Student: The target is an ester cyclase from Pseudomonadota, possibly just one domain of it, and the binder is a nanobody.

Target sequence: MSQPGNATANSHRALIQQAFALQNAHEADALAALHAPDSVFQDIPLQAFPNGHEEMKTLWRDTWASLSNFTMDPDFIIADETGGAASFTMSGTHTGDFPGYPATGNTFSLKGASVIRIVDGKIVEWIDYWSTGDLEQQLQAR

Starting nanobody: EVQLVESGGGLVQAGGSLRLSCVASGITSISPIMAWYRQPPGNERDWVATIIGDLTFYADSVKGRFTVSRDNAKNTLYLQMNSLEPEDTATYYCWDKSHQIWGQGTLVTVSS

Computed backbone of the complex, before any changes:
């Protein structure tokens, strides 16, 4: 439920929603365009710390190539003047090598969160948190 | 086989407008996810715009001047380009994500 009088928070929430939509469409160029040129993207469980838009796009494309139908579906987004946070369910099918595991063919569905900082309408920081233990358990189940 | 054919390019004065079309053949429908890219002379191909269903996204350099749209009944993607600048000079390519194909390109030249 939005509160009147905070147009910035509403625009930041919309930006975060757009980023998830582009991630789920697997559109790396459009997604990178939501990020400032010096944006910090981090996937903490993978220890993935790409430097700049090209490395970010490479990370995203490699992930999408390894995880068929990979989506991160947000179920809760909050935002303020400085950025926001989201919880999501990420899911897919492990059809390529990821994260360093040979493909298993197994599906997965697990919860995660993102923390986001936004300046001048651009994402300047996007940090993902999720459980490697949960993923490994599901990839090893047959 | 699916093919994309761009048209509508040409020579236009700065400040002018052009409408590009990308017609798909060999399919019953174009992808929900389509995009326009451009390649300026002597440079790499740059992203211009993406459409996902009804959602549209634009590179900063064209936001407010270009509009991407689609007509699913005609299997056609459009790019309306207004307030053209010499920096918009490029070959424009259509991209269909589901079929992983590019069009052949249409040249747009913007003169000062």
């Amino acid at each position: 439920m939005s509160q009147p009088g905070n147009a910035t928070a509403n625009s930041h929430r919309a930006l975060i929603q757009q980023a998830f939509a582009l991630q789920n469409a697997h559109e790396a160029d459009a997604l990178a365009a939501l990020h400032a040129p010096d944006s910090v993207f981090q996937d903490i469980p993978l220890q993935a710390f790409p430097n700049g838009h090209e490395e970010m796009k490479t990370l995203w494309r490699d992930t999408w190539a390894s995880l068929s139908n990979f989506t991160m579906d947000p179920d809760f987004i909050i935002a303020d003047e400085t950025g926001g946070a989201a919880s999501f369910t990420m899911s897919g099918t492990h059809t390529g090598d990821f994260p360093g595991y040979p493909a298993t063919g197994n599906t997965f569905s697990l919860k995660g969160a993102s923390v986001i900082r936004i300046v001048d309408g651009k994402i300047v920081e996007w940090i993902d948190y999720w459980s490697t233990g949960d993923l490994e358990q599901q990839l090893q189940a047959r | 086989e699916v093919q994309l054919v761009e048209s509508g390019g040409g020579l236009v004065q700065a400040g002018g407008s052009l409408r590009l079309s990308c017609v798909a053949s060999g399919i019953t429908s174009i992808s929900p996810i389509m995009a326009w890219y451009r390649q300026p002379p002597g440079n790499e191909r740059d992203w211009v715009a993406t459409i996902i269903g009804d959602l549209t996204f634009y590179a900063d350099s064209v936001k407010g001047r270009f509009t991407v749209s689609r007509d699913n009944a005609k299997n056609t993607l459009y790019l309306q380009m207004n307030s053209l600048e010499p920096e918009d000079t490029a070959t424009y390519y259509c991209w269909d994500k589901s079929h992983q194909i590019w069009g052949q390109g249409t040249l747009v030249t913007v003169s000062s």

How does the starting design sit on the target?

Tutor: All structures and binding outcomes here come from computation, not measurement. Numbering runs sequentially along each chain, without an antibody scheme.

The nanobody covers a largely helical patch and the loop holding target H26 and E27. In CDR1, I33 rests against target A25 and E27. In CDR2, T50 touches E27, while F57 lies against Q18 and L22. From CDR3, K97 contacts both loop residues, with a hydrogen bond to the H26 backbone and a salt bridge to E27. The framework joins in: Y37 hydrogen-bonds to target D29, W47 covers D29, A30 and A33, and D60 pairs with K122.

Student: What does the mutation I52->L do?

Tutor: Predicted affinity increases, making this design the incumbent. In CDR2, I52 only grazes target A21, L22 and A25, whereas leucine settles against both alanines. It branches farther from the backbone, which probably helps it reach their small methyl groups.

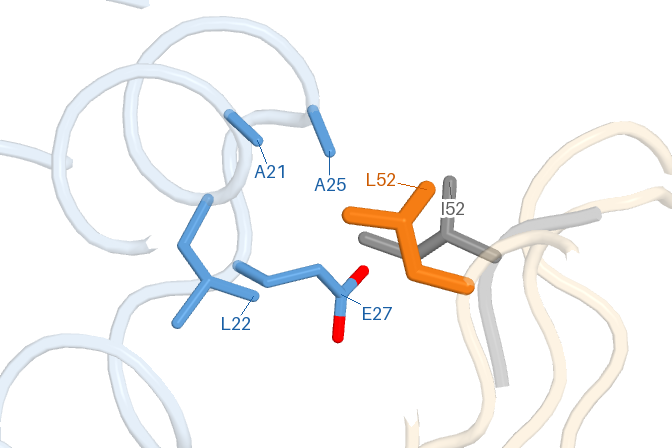
I52->L near target A21, L22, A25 and E27, with the old side chain gray, the new one orange and target residues blue. Here and below, any dashes link polar atoms that lie close in one sampled model; a bond that most other predictions lack is treated as absent in the text.

Student: And T50->W/F57->I?

Tutor: There is a large decrease in predicted affinity, so the incumbent stays. T50 had touched target E27, and F57 had covered Q18, L22 and A30, but the variant has no reliable placement. Tryptophan may crowd its site, or isoleucine may cover too little; the pair cannot tell us which.

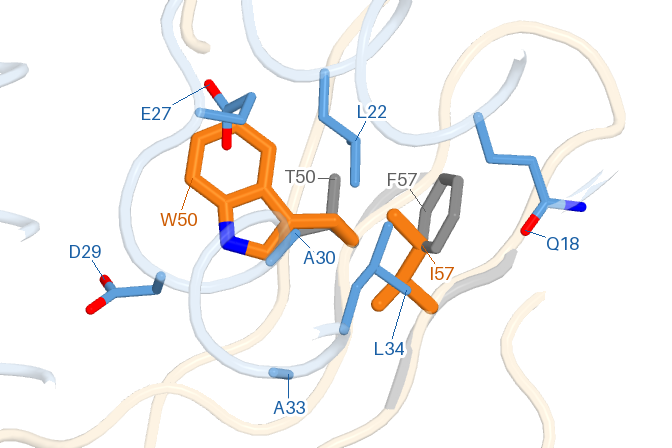
T50->W/F57->I laid onto the earlier design's pose, near target Q18, L22, E27, D29, A30, A33 and L34.

Student: How does I33->H fare?

Tutor: Predicted affinity is essentially unchanged, and I33 is kept. Histidine still meets target A25 and E27 and adds a hydrogen bond to E27, but binder K97 loses its packing and salt bridge with that glutamate. One polar interaction seems to be traded for another.

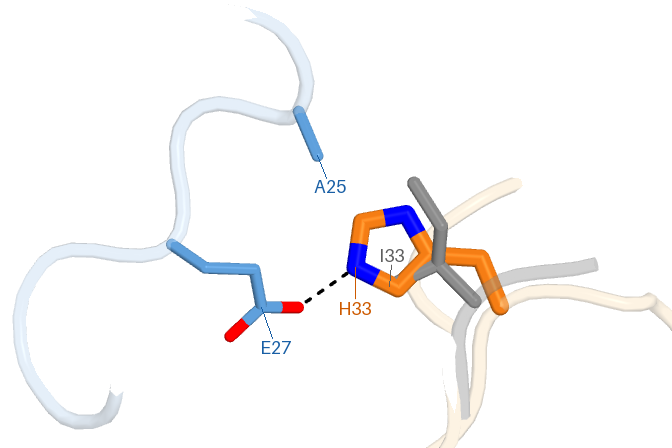
I33->H beside target A25 and E27.

Student: What about F57->Y?

Tutor: Predicted affinity decreases sharply, so phenylalanine stays. Tyrosine keeps target L22 and A30 and reaches L34, but leaves Q18, while binder L52 loses A21. The added hydroxyl may fit poorly on this mostly nonpolar surface and disturb the neighboring packing.

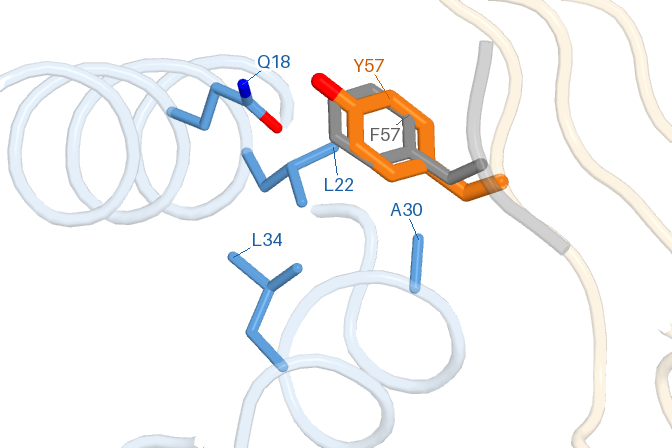
F57->Y among target Q18, L22, A30 and L34.

Student: What happens with K97->T?

Tutor: The design is set aside after a steep decrease in predicted affinity. Lysine had engaged both the target H26 backbone and the E27 carboxylate; with threonine, the binding mode is uncertain. A short, neutral side chain presumably cannot replace lysine's reach and charge.

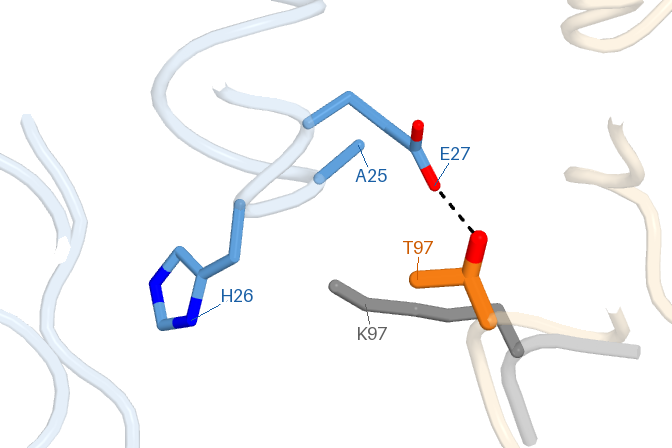
K97->T with target A25, H26 and E27.

Student: And T50->I?

Tutor: Predicted affinity decreases greatly, and the incumbent holds. Threonine had sat against target E27, and no dependable complex emerges with isoleucine. Extra nonpolar bulk beside a carboxylate is a plausible cause, and this time position 50 is changed alone.

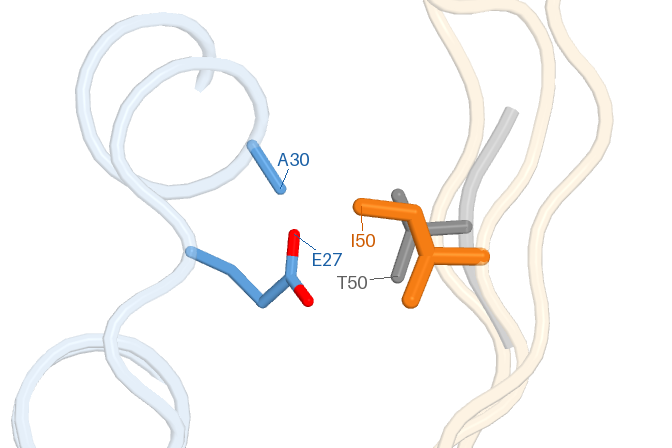
T50->I near target E27 and A30.

Student: What does I33->V give?

Tutor: An increase in predicted affinity, and a new incumbent carrying V33 and L52. Valine, one carbon smaller, gives up target A25 and keeps E27. Losing a contact does not explain the gain, though a smaller residue might ease crowding near the loop.

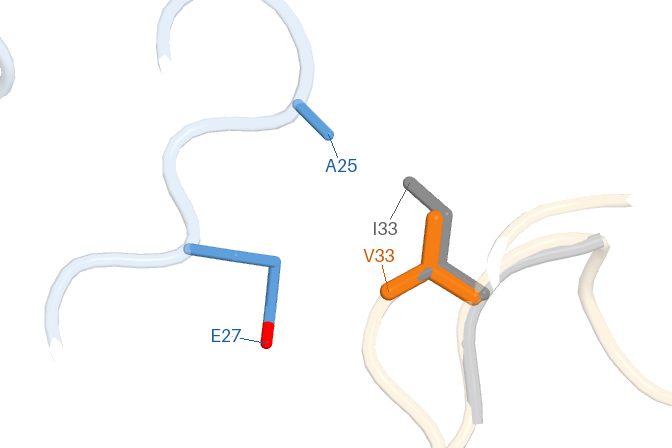
I33->V beside target A25 and E27.

Student: How does F57->Y do on this background?

Tutor: Predicted affinity again decreases by a wide margin, so F57 remains. Phenylalanine here spans target Q18, L22, A30 and L34. Tyrosine keeps the last three and replaces packing against Q18 with a hydrogen bond. Both backgrounds suggest that the plain ring fits better, even when the hydroxyl finds a partner.

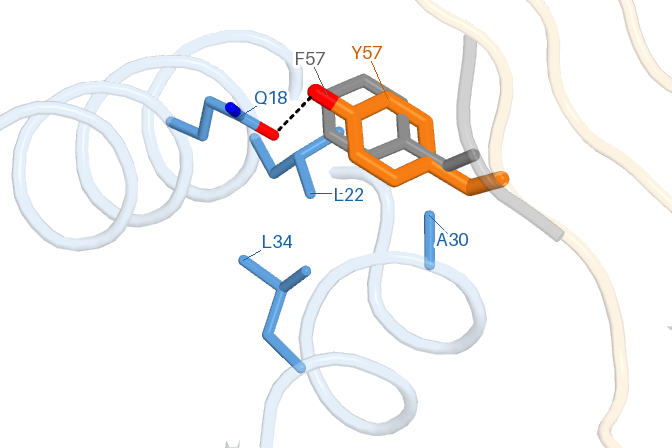
F57->Y on the V33 background, with target Q18, L22, A30 and L34.

Student: What about T50->Y/L55->T?

Tutor: This pair brings a large decrease in predicted affinity and is dropped. In the incumbent, T50 only brushes target E27 and A30, and L55, also in CDR2, hardly reaches Q18. The variant cannot be placed with confidence. Bulk at 50 would fit the earlier results, but a cost from T55 cannot be excluded.

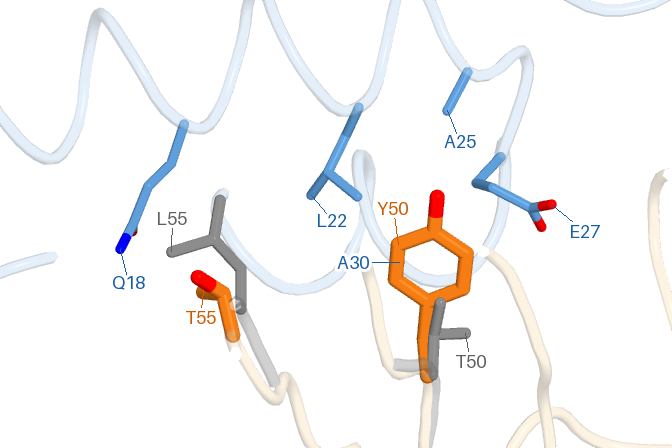
T50->Y/L55->T near target Q18, L22, A25, E27 and A30.

Student: And K97->Y?

Tutor: Predicted affinity decreases steeply, leaving the incumbent in place. Lysine's bonds to target H26 and E27 give way to an unresolved binding mode. Tyrosine is long and can donate a hydrogen bond, but like threonine it is neutral, which suggests that the charge matters.

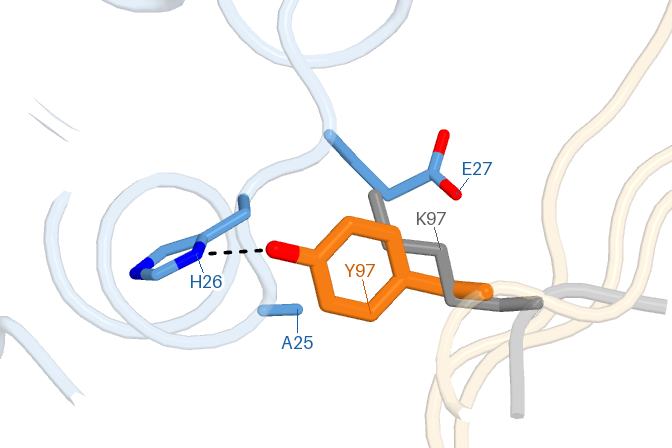
K97->Y with target A25, H26 and E27.

Student: What comes of L55->E?

Tutor: Predicted affinity increases, and E55 joins the incumbent. Where leucine scarcely met target Q18, glutamate lies against it and forms a hydrogen bond. A carboxylate is a natural acceptor for the glutamine amide, which may account for the gain.

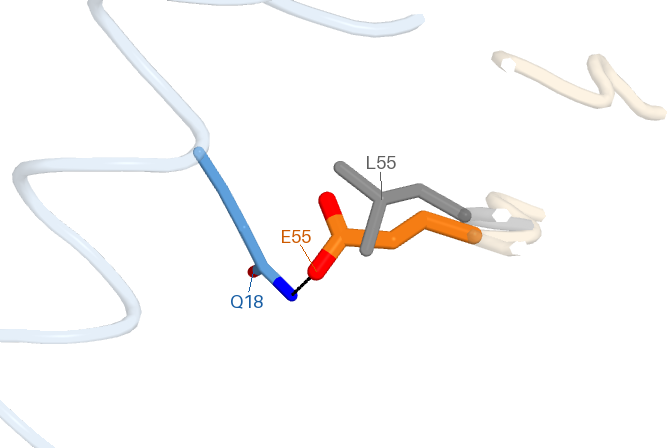
L55->E beside target Q18.

Student: How about P32->E/Y58->L?

Tutor: With these, predicted affinity increases, and both are carried forward. Position 32 in CDR1 has no lasting contact with the target before or after, and position 58 in CDR2 only skims A33 either way. The contacts offer no explanation, and neither mutation can be credited alone.

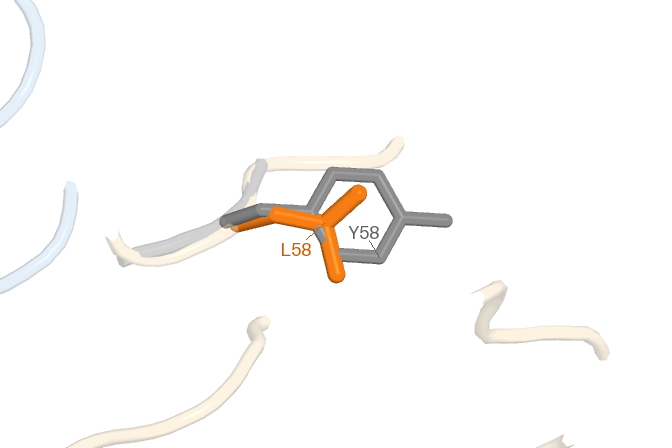
Y58->L, with no target residue close enough to be drawn.

Student: What does L52->H do?

Tutor: It causes a large decrease in predicted affinity, so leucine is retained. L52 had covered target A21 and A25, while the histidine design has no trustworthy pose. Those methyl groups offer a polar ring no hydrogen bonds, so an aliphatic side chain probably suits them better.

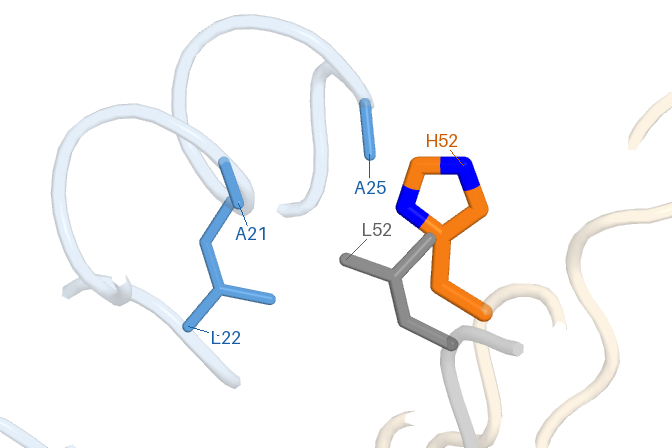
L52->H near target A21, L22 and A25.

Student: And E55->S/L58->G?

Tutor: Predicted affinity decreases, and the incumbent stands. Serine loses glutamate's hydrogen bond and packing with target Q18, while glycine, like leucine, is marginal at A33. Elsewhere, binder T50 loses A30 and K97 stops packing against H26. A shorter side chain at 55 or a looser backbone at 58 could be responsible.

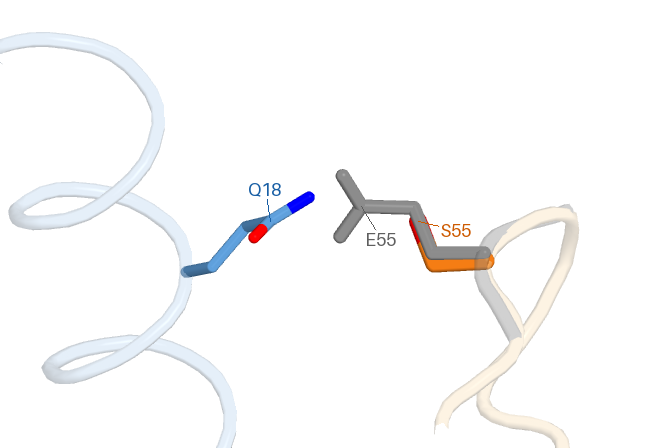
E55->S beside target Q18.

Student: What about T50->S/K97->R?

Tutor: Predicted affinity decreases strongly, so neither is adopted. Serine hydrogen-bonds to target E27 but loses threonine's packing on E27 and A30. Arginine preserves the H26 backbone bond and the E27 salt bridge without lysine's packing, and binder F57 loses A30. Close fit seems to matter alongside polar bonds, although the cost cannot be divided between the mutations.

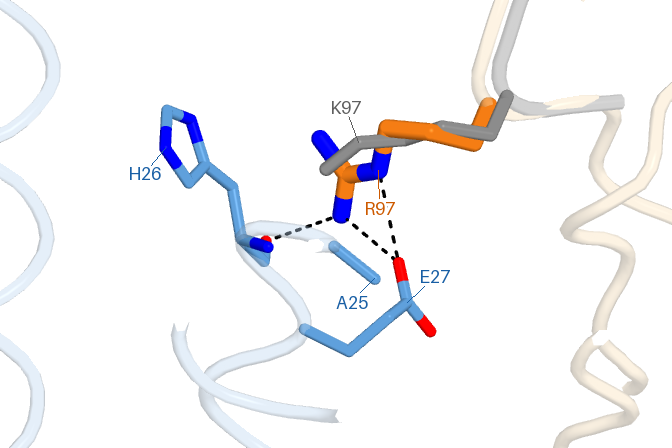
K97->R with target A25, H26 and E27.

Student: How does T28->P/E55->L turn out?

Tutor: Predicted affinity stays about level, and the incumbent is kept. Position 28 in CDR1 makes no persistent target contact in either form. Leucine at 55 gives up the hydrogen bond and only grazes target Q18. Proline may offset that loss, or the bond may matter less on this background, so E55's benefit carries some doubt.

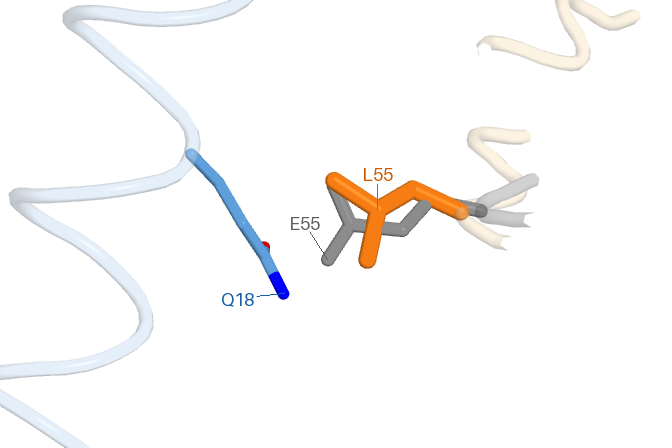
E55->L beside target Q18.

Student: Which design is best overall?

Tutor: The one carrying P32->E/I33->V/I52->L/L55->E/Y58->L. Its predicted affinity increases greatly over the start, and its interface is modelled with confidence.

Final nanobody: EVQLVESGGGLVQAGGSLRLSCVASGITSISEVMAWYRQPPGNERDWVATILGDETFLADSVKGRFTVSRDNAKNTLYLQMNSLEPEDTATYYCWDKSHQIWGQGTLVTVSS

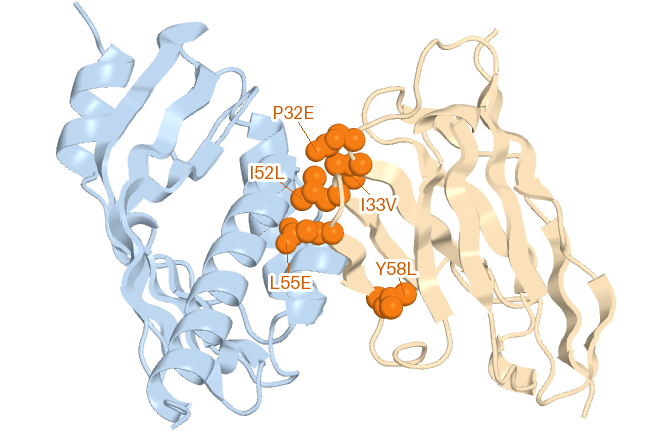
The whole final complex, with the target pale blue, the binder pale orange and side chains that differ from the start as orange spheres.

Student: So what does this target want from a binder?

Tutor: At the target's H26 and E27 loop, the predictions favor lysine at binder position 97, combining charge, a backbone hydrogen bond and close packing. Nearby they favor compact side chains, valine at 33 and threonine at 50. On the helical surface they favor leucine at 52 over target A21 and A25, and phenylalanine at 57 across Q18, L22, A30 and L34. Glutamate at 55 suits Q18, with less certainty, while E32 and L58 are supported only as a pair.

Binder Y37, W47 and D60 supply framework contacts with target D29, A30, A33 and K122, and binder K63 sits near the like-charged K122, but none of these binder positions is varied.

The predictions argue against extra bulk at 50, histidine at 52, tyrosine at 57, neutral replacements at 97 and the S50 and R97 pair. They also caution against gaining a hydrogen bond at the expense of existing packing or a salt bridge.